The surface addressed here, on an anti-sigma factor antagonist from Streptomyces, posed a problem of mixed chemistry. Exposed hydrophobic side chains lay among acidic loop residues, helix-borne arginines and small polar groups. A binder had to cover the hydrophobic parts while giving each polar group it buried a partner in place of water.

Target sequence: MVLDRHCRVPPEGTAMAASPSSLHVDIVSGFDPALVRVHGDLDIASAPSLRAALAPLLHRRVELDLTDVAFIDSSGINALTAHHRHCGLAGGRITVIESSRSVQRVLHITGVDAILTHPRDPEDPGRGRREDPPHTP

Starting sequence of the 71-residue minibinder: PSIKEIIIRKLKEMMEALSEIQKELTELLEIAEDAGDDKYYEEIEKILKIKFQQFAYVIFIYEDFVYDDDD

Here is the predicted structure of the unmutated complex.
């Protein structure tokens, strides 16, 4: 049997799966805006995984829950701000709705909280209006 | 490996080192906050802002080098 080589994209889980990334990204179905929960650190090792997980959502409104992110560095910040910028071009939006205290400090220190956590405009009728979920937690 | 690949690898190594420094500074911020030491918190915060700017510059150089179209 001859191994078929699709050269453009490595077959599932090749060298990229070998990277020691501890990042898990859960896209919670049934929500609009899309609810995305991130677990692990957002750093140079995991930033590519975050970018890949968010890339299919560029056209969507995304609410990002970073409560289980213990650490974020400049690579993680860059991944979030790059996605935010690309969302603006593609008609989507990303907002951090929750974060750990460590992440909150970094977002504040860098000033990125002004971009990603949106203080509500006084004329905007409340952000984050949610439909009832199909079932309770 | 090509010269370009070597430079890219070195820039990634620099970003990894800066990431580790930011991690240590973030842990020190937590220690200072838990101790209620506002002066040390503010000093560590100043250092962390500088390191974030330095890391951002390394990212800029890396991206400029990777996406250079002079070839």
């Amino acid at each position: 049997m001859v191994l078929d080589r699709h050269c453009r994209v490595p077959p599932e889980g090749t060298a990229m799966a070998a990277s020691p990334s501890s990042l898990h990204v859960d896209i919670v179905s049934g929500f609009d805006p899309a609810l995305v929960r991130v677990h692990g650190d957002l750093d140079i090792a995991s930033a590519p995984s975050l970018r890949a997980a968010l890339a299919p959502l560029l056209h969507r409104r995304v609410e990002l829950d970073l409560t289980d992110v213990a650490f974020i560095d400049s690579s993680g910040i860059n991944a979030l701000t790059a996605h935010h910028r690309h969302c603006g071009l593609a008609g989507g939006r990303i907002t951090v709705i929750e974060s750990s205290r460590s992440v909150q400090r970094v977002l504040h220190i860098t000033g990125v909280d002004a971009i990603l956590t949106h203080p509500r405009d006084p004329e905007d009728p409340g952000r984050g209006r949610r439909e009832d979920p199909p079932h309770t937690p | 490996p090509s010269i370009k690949e070597i430079i890219i690898r070195k820039l990634k190594e620099m970003m990894e080192a800066l990431s580790e420094i930011q991690k240590e500074l973030t842990e020190l911020l937590e220690i200072a906050e838990d101790a209620g030491d506002d002066k040390y918190y503010e000093e560590i915060e100043k250092i962390l802002k500088i390191k974030f700017q330095q890391f951002a510059y390394v990212i800029f150089i890396y991206e400029d080098f990777v996406y250079d179209d002079d070839d």

The binder met the target with two helices. Each step applied one or more mutations to the current lead, the best design up to that point. All structures and outcomes came from computational prediction, and none from experiment.

### Step 1: Lys23Arg/Glu33Asp

In the binder's first helix, Lys23 lay against the target's Phe71, and Glu33 formed salt bridges with its Arg101 and Arg105. The double variant was predicted to associate more readily than the starting design and became the current lead. Arg23 kept the Phe71 contact and added salt bridges to the target's Asp41 and Asp43, while Asp33 retained both arginine partners. The broad guanidinium group plausibly suited the acidic loop, although neither mutation was tested separately.

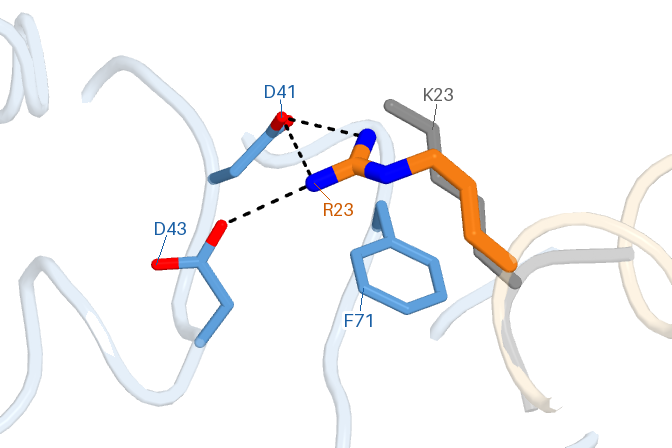
Lys23Arg beside the target's Asp41, Asp43 and Phe71, with the old side chain in gray, the new one in orange and target residues in blue. These views use one predicted model apiece and draw its polar contacts as dashes; the description keeps to bonds found in a majority of the models.

### Step 2: Glu45Phe

Glu45, in the binder's second helix, rested on the target's Ile109. Phenylalanine seemed to hurt predicted binding and was dropped. The ring touched the target's His108 as well as Ile109, so the decline came despite added contact. This position may have been too exposed to reward an aromatic group.

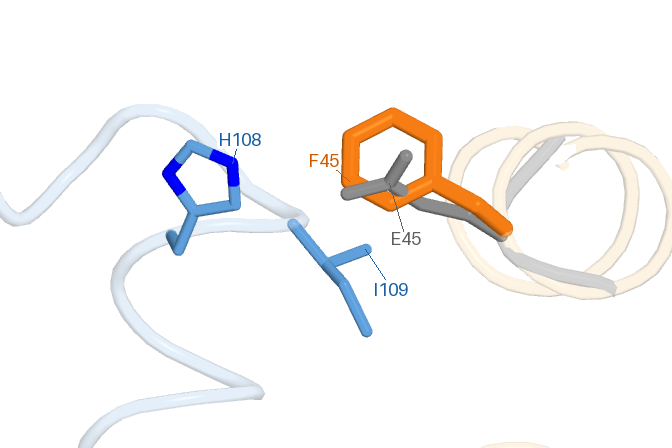
Glu45Phe near the target's His108 and Ile109, with the old binder laid onto the new pose.

### Step 3: Leu29Tyr

Leu29, in the binder's first helix, only grazed the target's Arg105. With tyrosine, computed affinity declined from that of the current lead, which was retained. Tyr29 settled against Arg105, an ordinarily favorable pairing, and the contacts did not explain the loss.

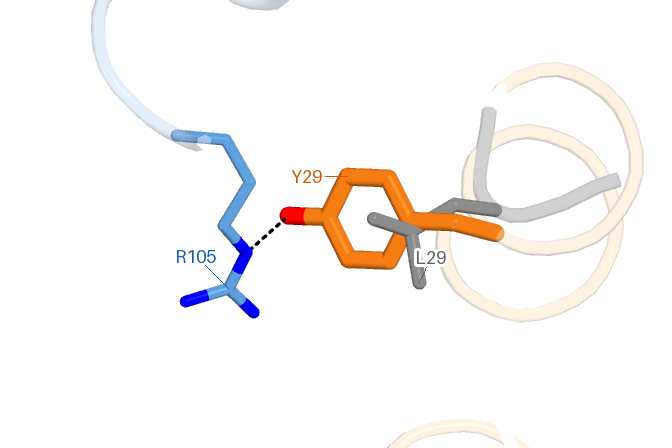
Leu29Tyr next to the target's Arg105.

### Step 4: Glu45Lys

This mutation reversed the charge of the binder's Glu45, still lying on the target's Ile109. Taken on its own, it appeared neutral for predicted binding and was not adopted. Lys45 made the same contact, suggesting that a flexible chain with a water-compatible tip served here whatever its charge.

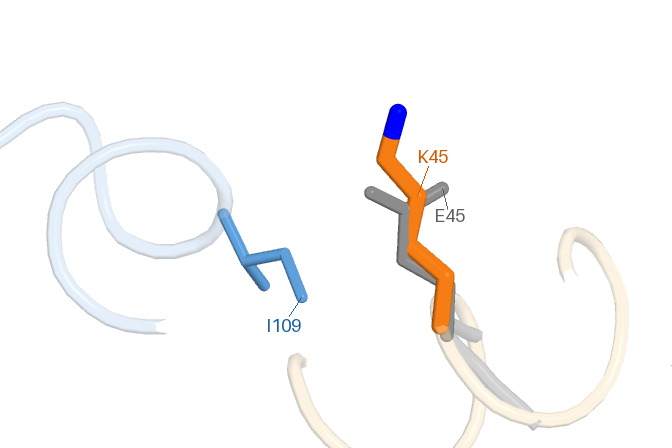
Glu45Lys at the target's Ile109, with the old binder superposed on the new pose.

### Step 5: Phe55Met

Phe55, in the binder's second helix, pressed against the target's Asp73 and Ser74. The methionine variant was predicted to bind better and became the current lead. Met55 touched Ser74 but not Asp73. A slim, flexible side chain probably fitted this polar stretch more easily than a rigid ring.

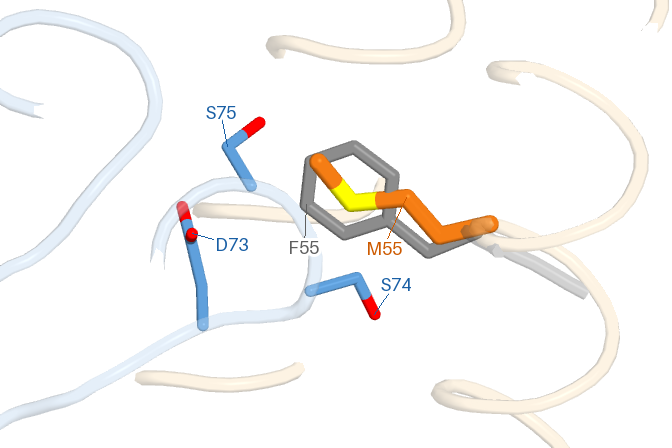
Phe55Met beside the target's Asp73, Ser74 and Ser75.

### Step 6: Ser19Gly/Leu29Asn/Phe52Leu/Glu63Pro

The binder's Ser19 and Glu63 hydrogen-bonded to the target's Asp73 and Asn78, respectively. Leu29 now lay against the target's Arg105, and Phe52 covered its Asp73, Ser74, Val106 and Thr110. The modelled hold on the target became far looser, and the set was discarded.

The pose shifted and both hydrogen bonds disappeared, as did those from the binder's Gln22 to the target's Ser74. Asn29 had no stable partner, Leu52 touched the target's Val106 and Ile109, and Pro63 met its Arg85. Glycine and proline both tend to destabilize helices, but no single mutation could be blamed.

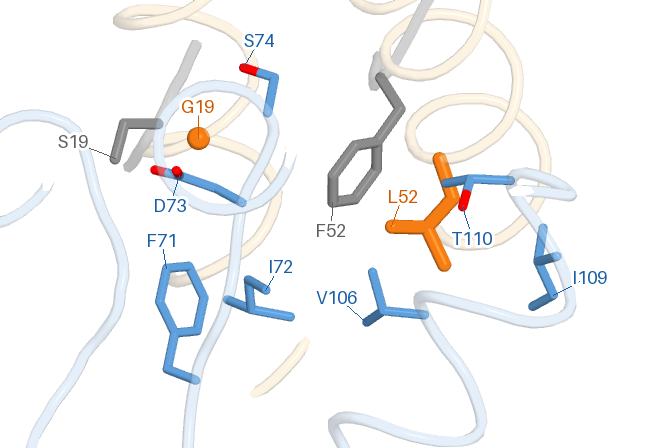
Phe52Leu and Ser19Gly with the target's Phe71 to Ser74, Val106, Ile109 and Thr110.

### Step 7: Met15Tyr/Leu29Glu/Leu48Phe/Ile59Met

The binder's Met15, Leu29, Leu48 and Ile59 touched the target's Ile44, Arg105, Ile109 and Ser74, respectively. The variant was predicted to associate far less readily, leaving the current lead in place.

New contacts were plentiful: on the target, Tyr15 hydrogen-bonded to Asp73, Ser74 and Ser75, Glu29 paired with Arg105, Phe48 reached Val106, and Met59 moved to Ile44 and Ser75. However, the binder's Gln22 lost its bonds to Ser74, and Thr26 left the target's Phe71. The larger side chains may have displaced the first helix.

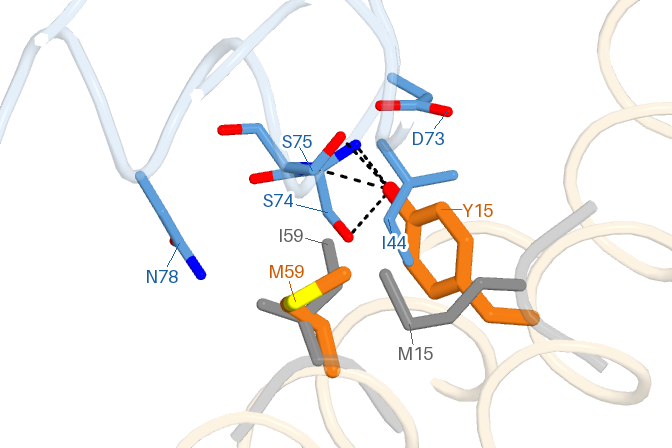
Met15Tyr and Ile59Met among the target's Ile44, Asp73, Ser74, Ser75 and Asn78, with the old binder laid onto the new pose.

### Step 8: Glu16Arg/Arg23Lys/Lys49Phe/Phe52Ala

The binder's Glu16 and Lys49 lay on the target's Ile44 and Ile109, Arg23 bridged its Asp41 and Asp43, and Phe52 spanned the surface from Asp73 to Thr110. These mutations seemed to hurt predicted binding severely and were not kept. The binder could not be placed reliably, so no new contacts could be read. Removing both the arginine and most of the bulk at position 52 was a plausible cause.

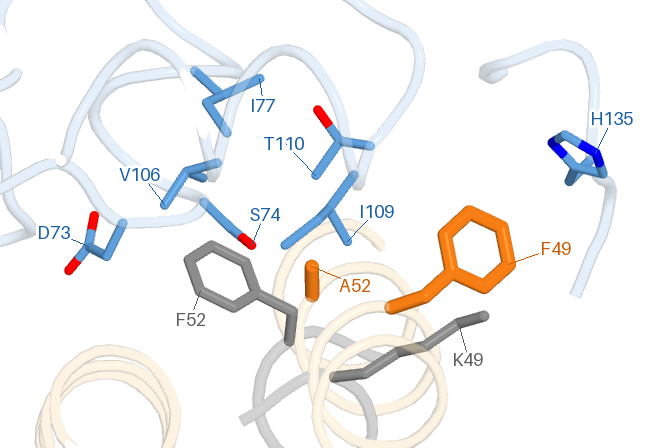
Phe52Ala and Lys49Phe with target residues including Ser74, Val106, Ile109 and Thr110.

### Step 9: Glu63Asn

Glu63, late in the binder's second helix, hydrogen-bonded to the target's Asn78. With asparagine, computed affinity fell far below that of the current lead, and glutamate stayed. Asn63 still bonded to Asn78, so that contact did not account for the result. The charge or reach of glutamate may have mattered, given the target's nearby Arg51.

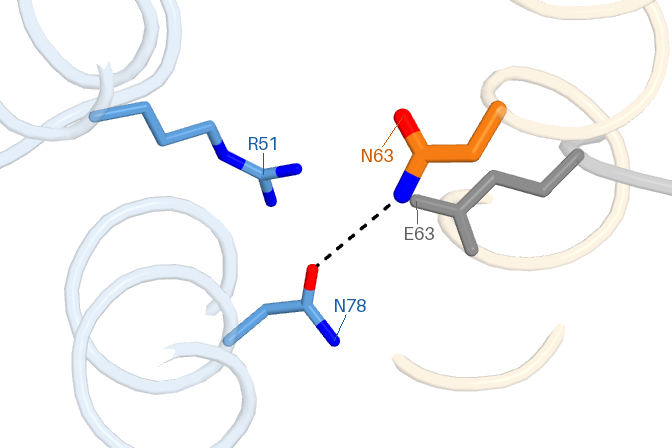
Glu63Asn with the target's Arg51 and Asn78.

### Step 10: Thr26Ser

Thr26, in the binder's first helix, sat against the target's Phe71. By itself, serine appeared to leave predicted binding about the same and was not carried forward. Ser26 maintained the contact, implying that the threonine methyl group contributed little.

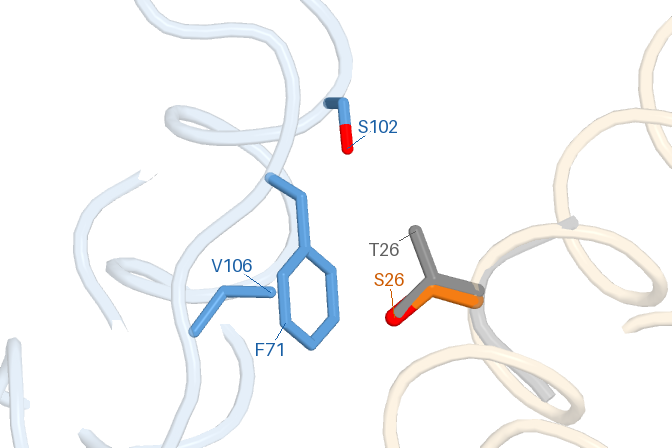
Thr26Ser near the target's Phe71, Ser102 and Val106.

### Step 11: Phe52Leu

The binder's Phe52, in contact with the target's Asp73, Ser74, Val106 and Thr110, was now mutated alone. The leucine variant was predicted to bind better and became the current lead.

Leu52 nestled against the target's Val106, Ile109 and Thr110, and its backbone hydrogen-bonded to Ser74. The binder's Met55 also reached Asp73. Leucine probably allowed a closer approach while still covering the hydrophobic patch. The loss in step 6 therefore likely arose from the accompanying mutations.

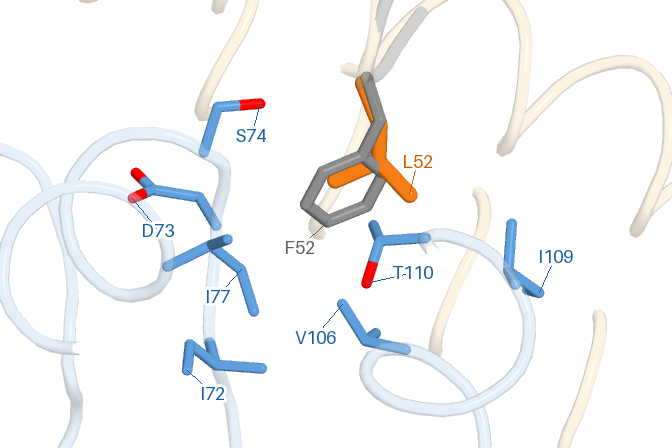
Phe52Leu with the target's Ile72 to Ser74, Ile77, Val106, Ile109 and Thr110.

### Step 12: Ser19Ala/Glu63Arg

The binder's Ser19 and Glu63 were hydrogen-bonded to the target's Asp73 and Asn78. Mutating both made the predicted hold much looser, and the pair was rejected. Ala19 lay against the target's Phe71, Arg63 scarcely reached Asn78, and the binder's Gln22 traded its Ser74 bonds for one to the backbone of the target's Ile72. Either the missing hydroxyl or the reversed charge could have been responsible.

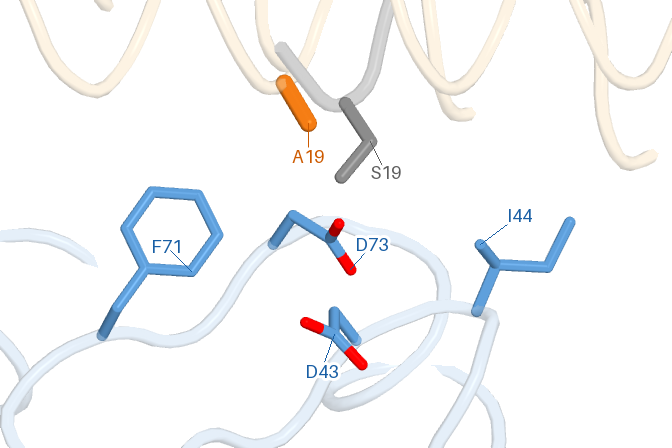
Ser19Ala beside the target's Asp43, Ile44, Phe71 and Asp73.

### Step 13: Met15Ile/Glu30Lys

In the binder's first helix, Met15 lay on the target's Ile44 and Glu30 brushed its Arg105. The variant was expected to associate less readily than the current lead and was set aside. Ile15 kept the Ile44 contact, whereas Lys30 found no lasting partner. The binder's Gln22 again let go of the target's Ser74, and Thr26 of its Phe71. Branching at position 15 or a positive charge near Arg105 may have disturbed the helix's placement.

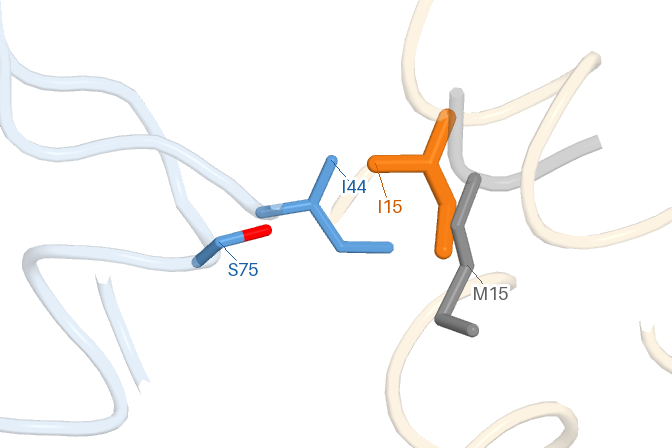
Met15Ile with the target's Ile44 and Ser75.

### Step 14: Ile8Leu/Tyr41Phe/Glu45Lys/Ala56Met

The binder's Ile8 had no persistent target contact. In its second helix, Tyr41 leaned on and hydrogen-bonded to the target's Arg105, Glu45 lay on Ile109, and Ala56 just reached Ser74. The set seemed to help predicted binding, and all four mutations entered the current lead.

Met56 extended across the target's Ser74, Ile77 and Asn78. Phe41 stayed against Arg105 without the hydrogen bond, Lys45 remained on Ile109, and Leu8 stayed clear of the target. Filling the space beside Ile77 was an attractive explanation, especially as Glu45Lys had earlier appeared neutral, but Ala56Met was never isolated.

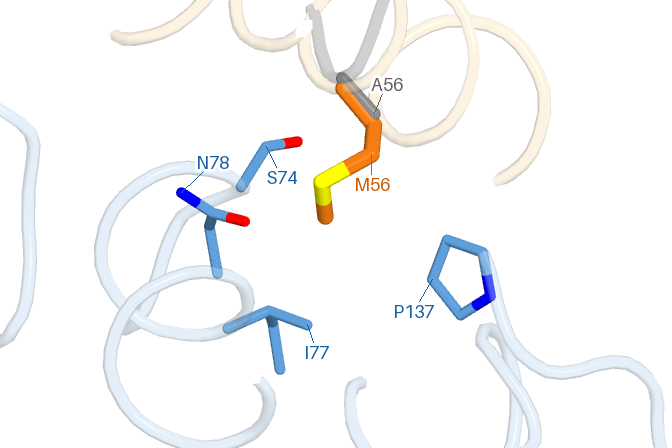
Ala56Met with the target's Ser74, Ile77, Asn78 and Pro137.

### Step 15: Ile59Val

Ile59, in the binder's second helix, contacted the target's Ser74 and Ser75. Shortening it to valine brought a steep decline in computed affinity, so isoleucine was retained. Val59 touched both serines and the target's Asn78, but the binder's Glu16 left the target's Ile44 and Gln22 lost its Ser74 bonds. Isoleucine's particular shape may have helped to seat both helices.

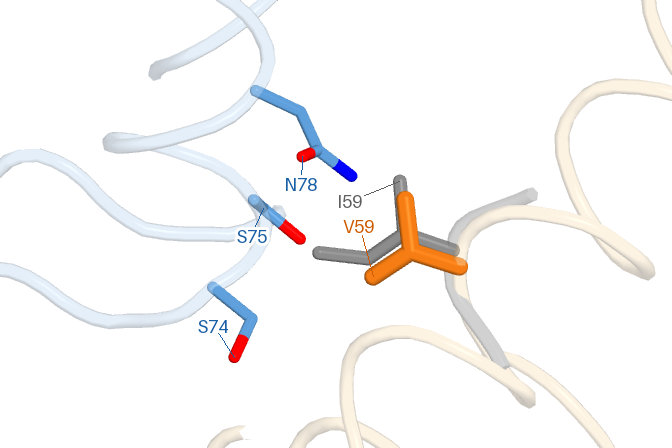
Ile59Val at the target's Ser74, Ser75 and Asn78, with the old binder overlaid on the new pose.

### Step 16: Met15Phe/Gln22Leu/Met55His/Glu63Gln

The binder's Met15 touched the target's Ile44, and Met55 its Asp73 and Ser74. Gln22 hydrogen-bonded to Ser74, while Glu63 bonded to Asn78 and by now formed a salt bridge with the target's Arg51. Taken together, the mutations appeared to disfavor predicted binding strongly and were discarded. No trustworthy arrangement of the complex emerged. Leucine could not supply the hydrogen bonds, nor glutamine the salt bridge, though their separate costs were unknown.

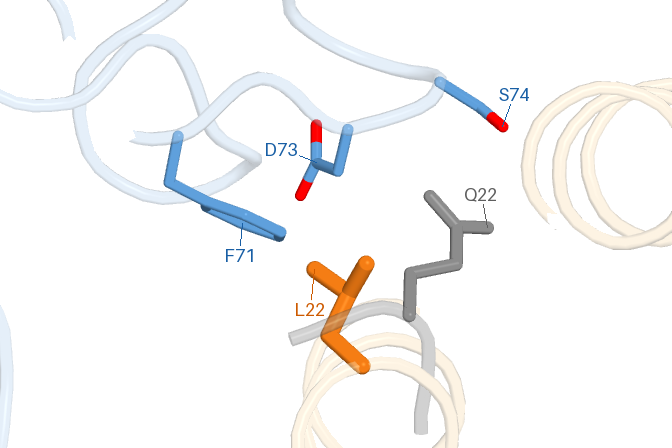
Gln22Leu near the target's Phe71, Asp73 and Ser74, with the variant laid onto the earlier design's pose.

### Step 17: Lys12Glu/Gln22Glu

The binder's Lys12 lightly touched the target's Ile44. Gln22 lay against the target's Phe71 and Asp73 and bonded to both the backbone and side chain of Ser74. The variant was predicted to bind far worse, and the current lead stood. Glu12 remained peripheral, and Glu22 kept the Ser74 bonds but placed a negative charge close to Asp73. Repulsion was the likeliest cause, although Lys12Glu may have contributed.

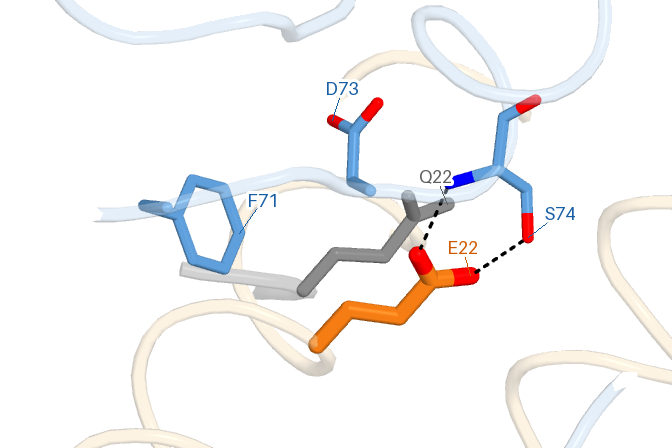
Gln22Glu beside the target's Phe71, Asp73 and Ser74.

### The resulting design and the target's preferences

The best design was that of step 14, which carried Ile8Leu/Lys23Arg/Glu33Asp/Tyr41Phe/Glu45Lys/Phe52Leu/Phe55Met/Ala56Met. Its interface was modelled with confidence, and it was predicted to bind far better than the starting design.

Final sequence: PSIKEIILRKLKEMMEALSEIQRELTELLEIADDAGDDKYFEEIKKILKIKLQQMMYVIFIYEDFVYDDDD

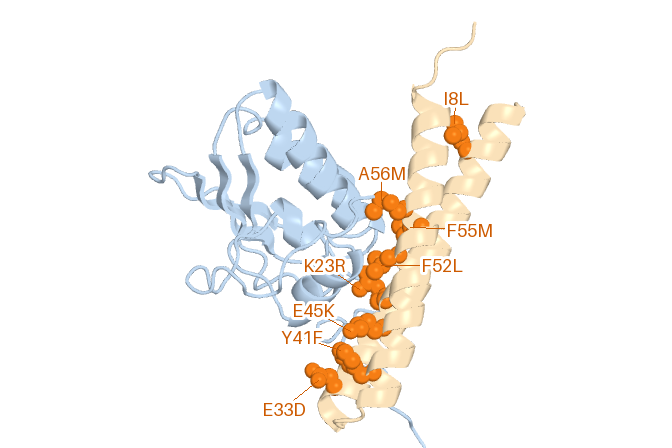
The whole final complex, with the target in pale blue, the binder in pale orange and side chains that differ from the start as orange spheres.

Along the binder's first helix, the predictions favored polar groups matched to the target's loops: a hydroxyl at 19 for Asp73, a neutral amide at 22 for Ser74, and arginine at 23 for Asp41 and Asp43. Methionine at 15 covered the target's Ile44, and an acid at 33 paired with its Arg105. These preferences rested on combined mutations and were correspondingly less certain.

Along the second helix, the predictions favored flexible or aliphatic side chains over the target's Ser74 and the neighboring Ile77, Val106 and Thr110. Single mutations supported leucine at 52, methionine at 55 and isoleucine at 59, with methionine at 56 supported only as part of a set. Glutamate at 63, facing the target's Arg51 and Asn78, was present in every lead, and every variant lacking it fared far worse. Position 45 tolerated either charge, and position 26 either threonine or serine.

The predictions disfavored aromatic rings at 29, 45, 52 and 55, shortening at 59 and, probably, a negative charge beside the target's Asp73. Extra contacts were no guarantee of stronger predicted binding, particularly when they came at the expense of the hydrogen bonds between the binder's Gln22 and the target's Ser74.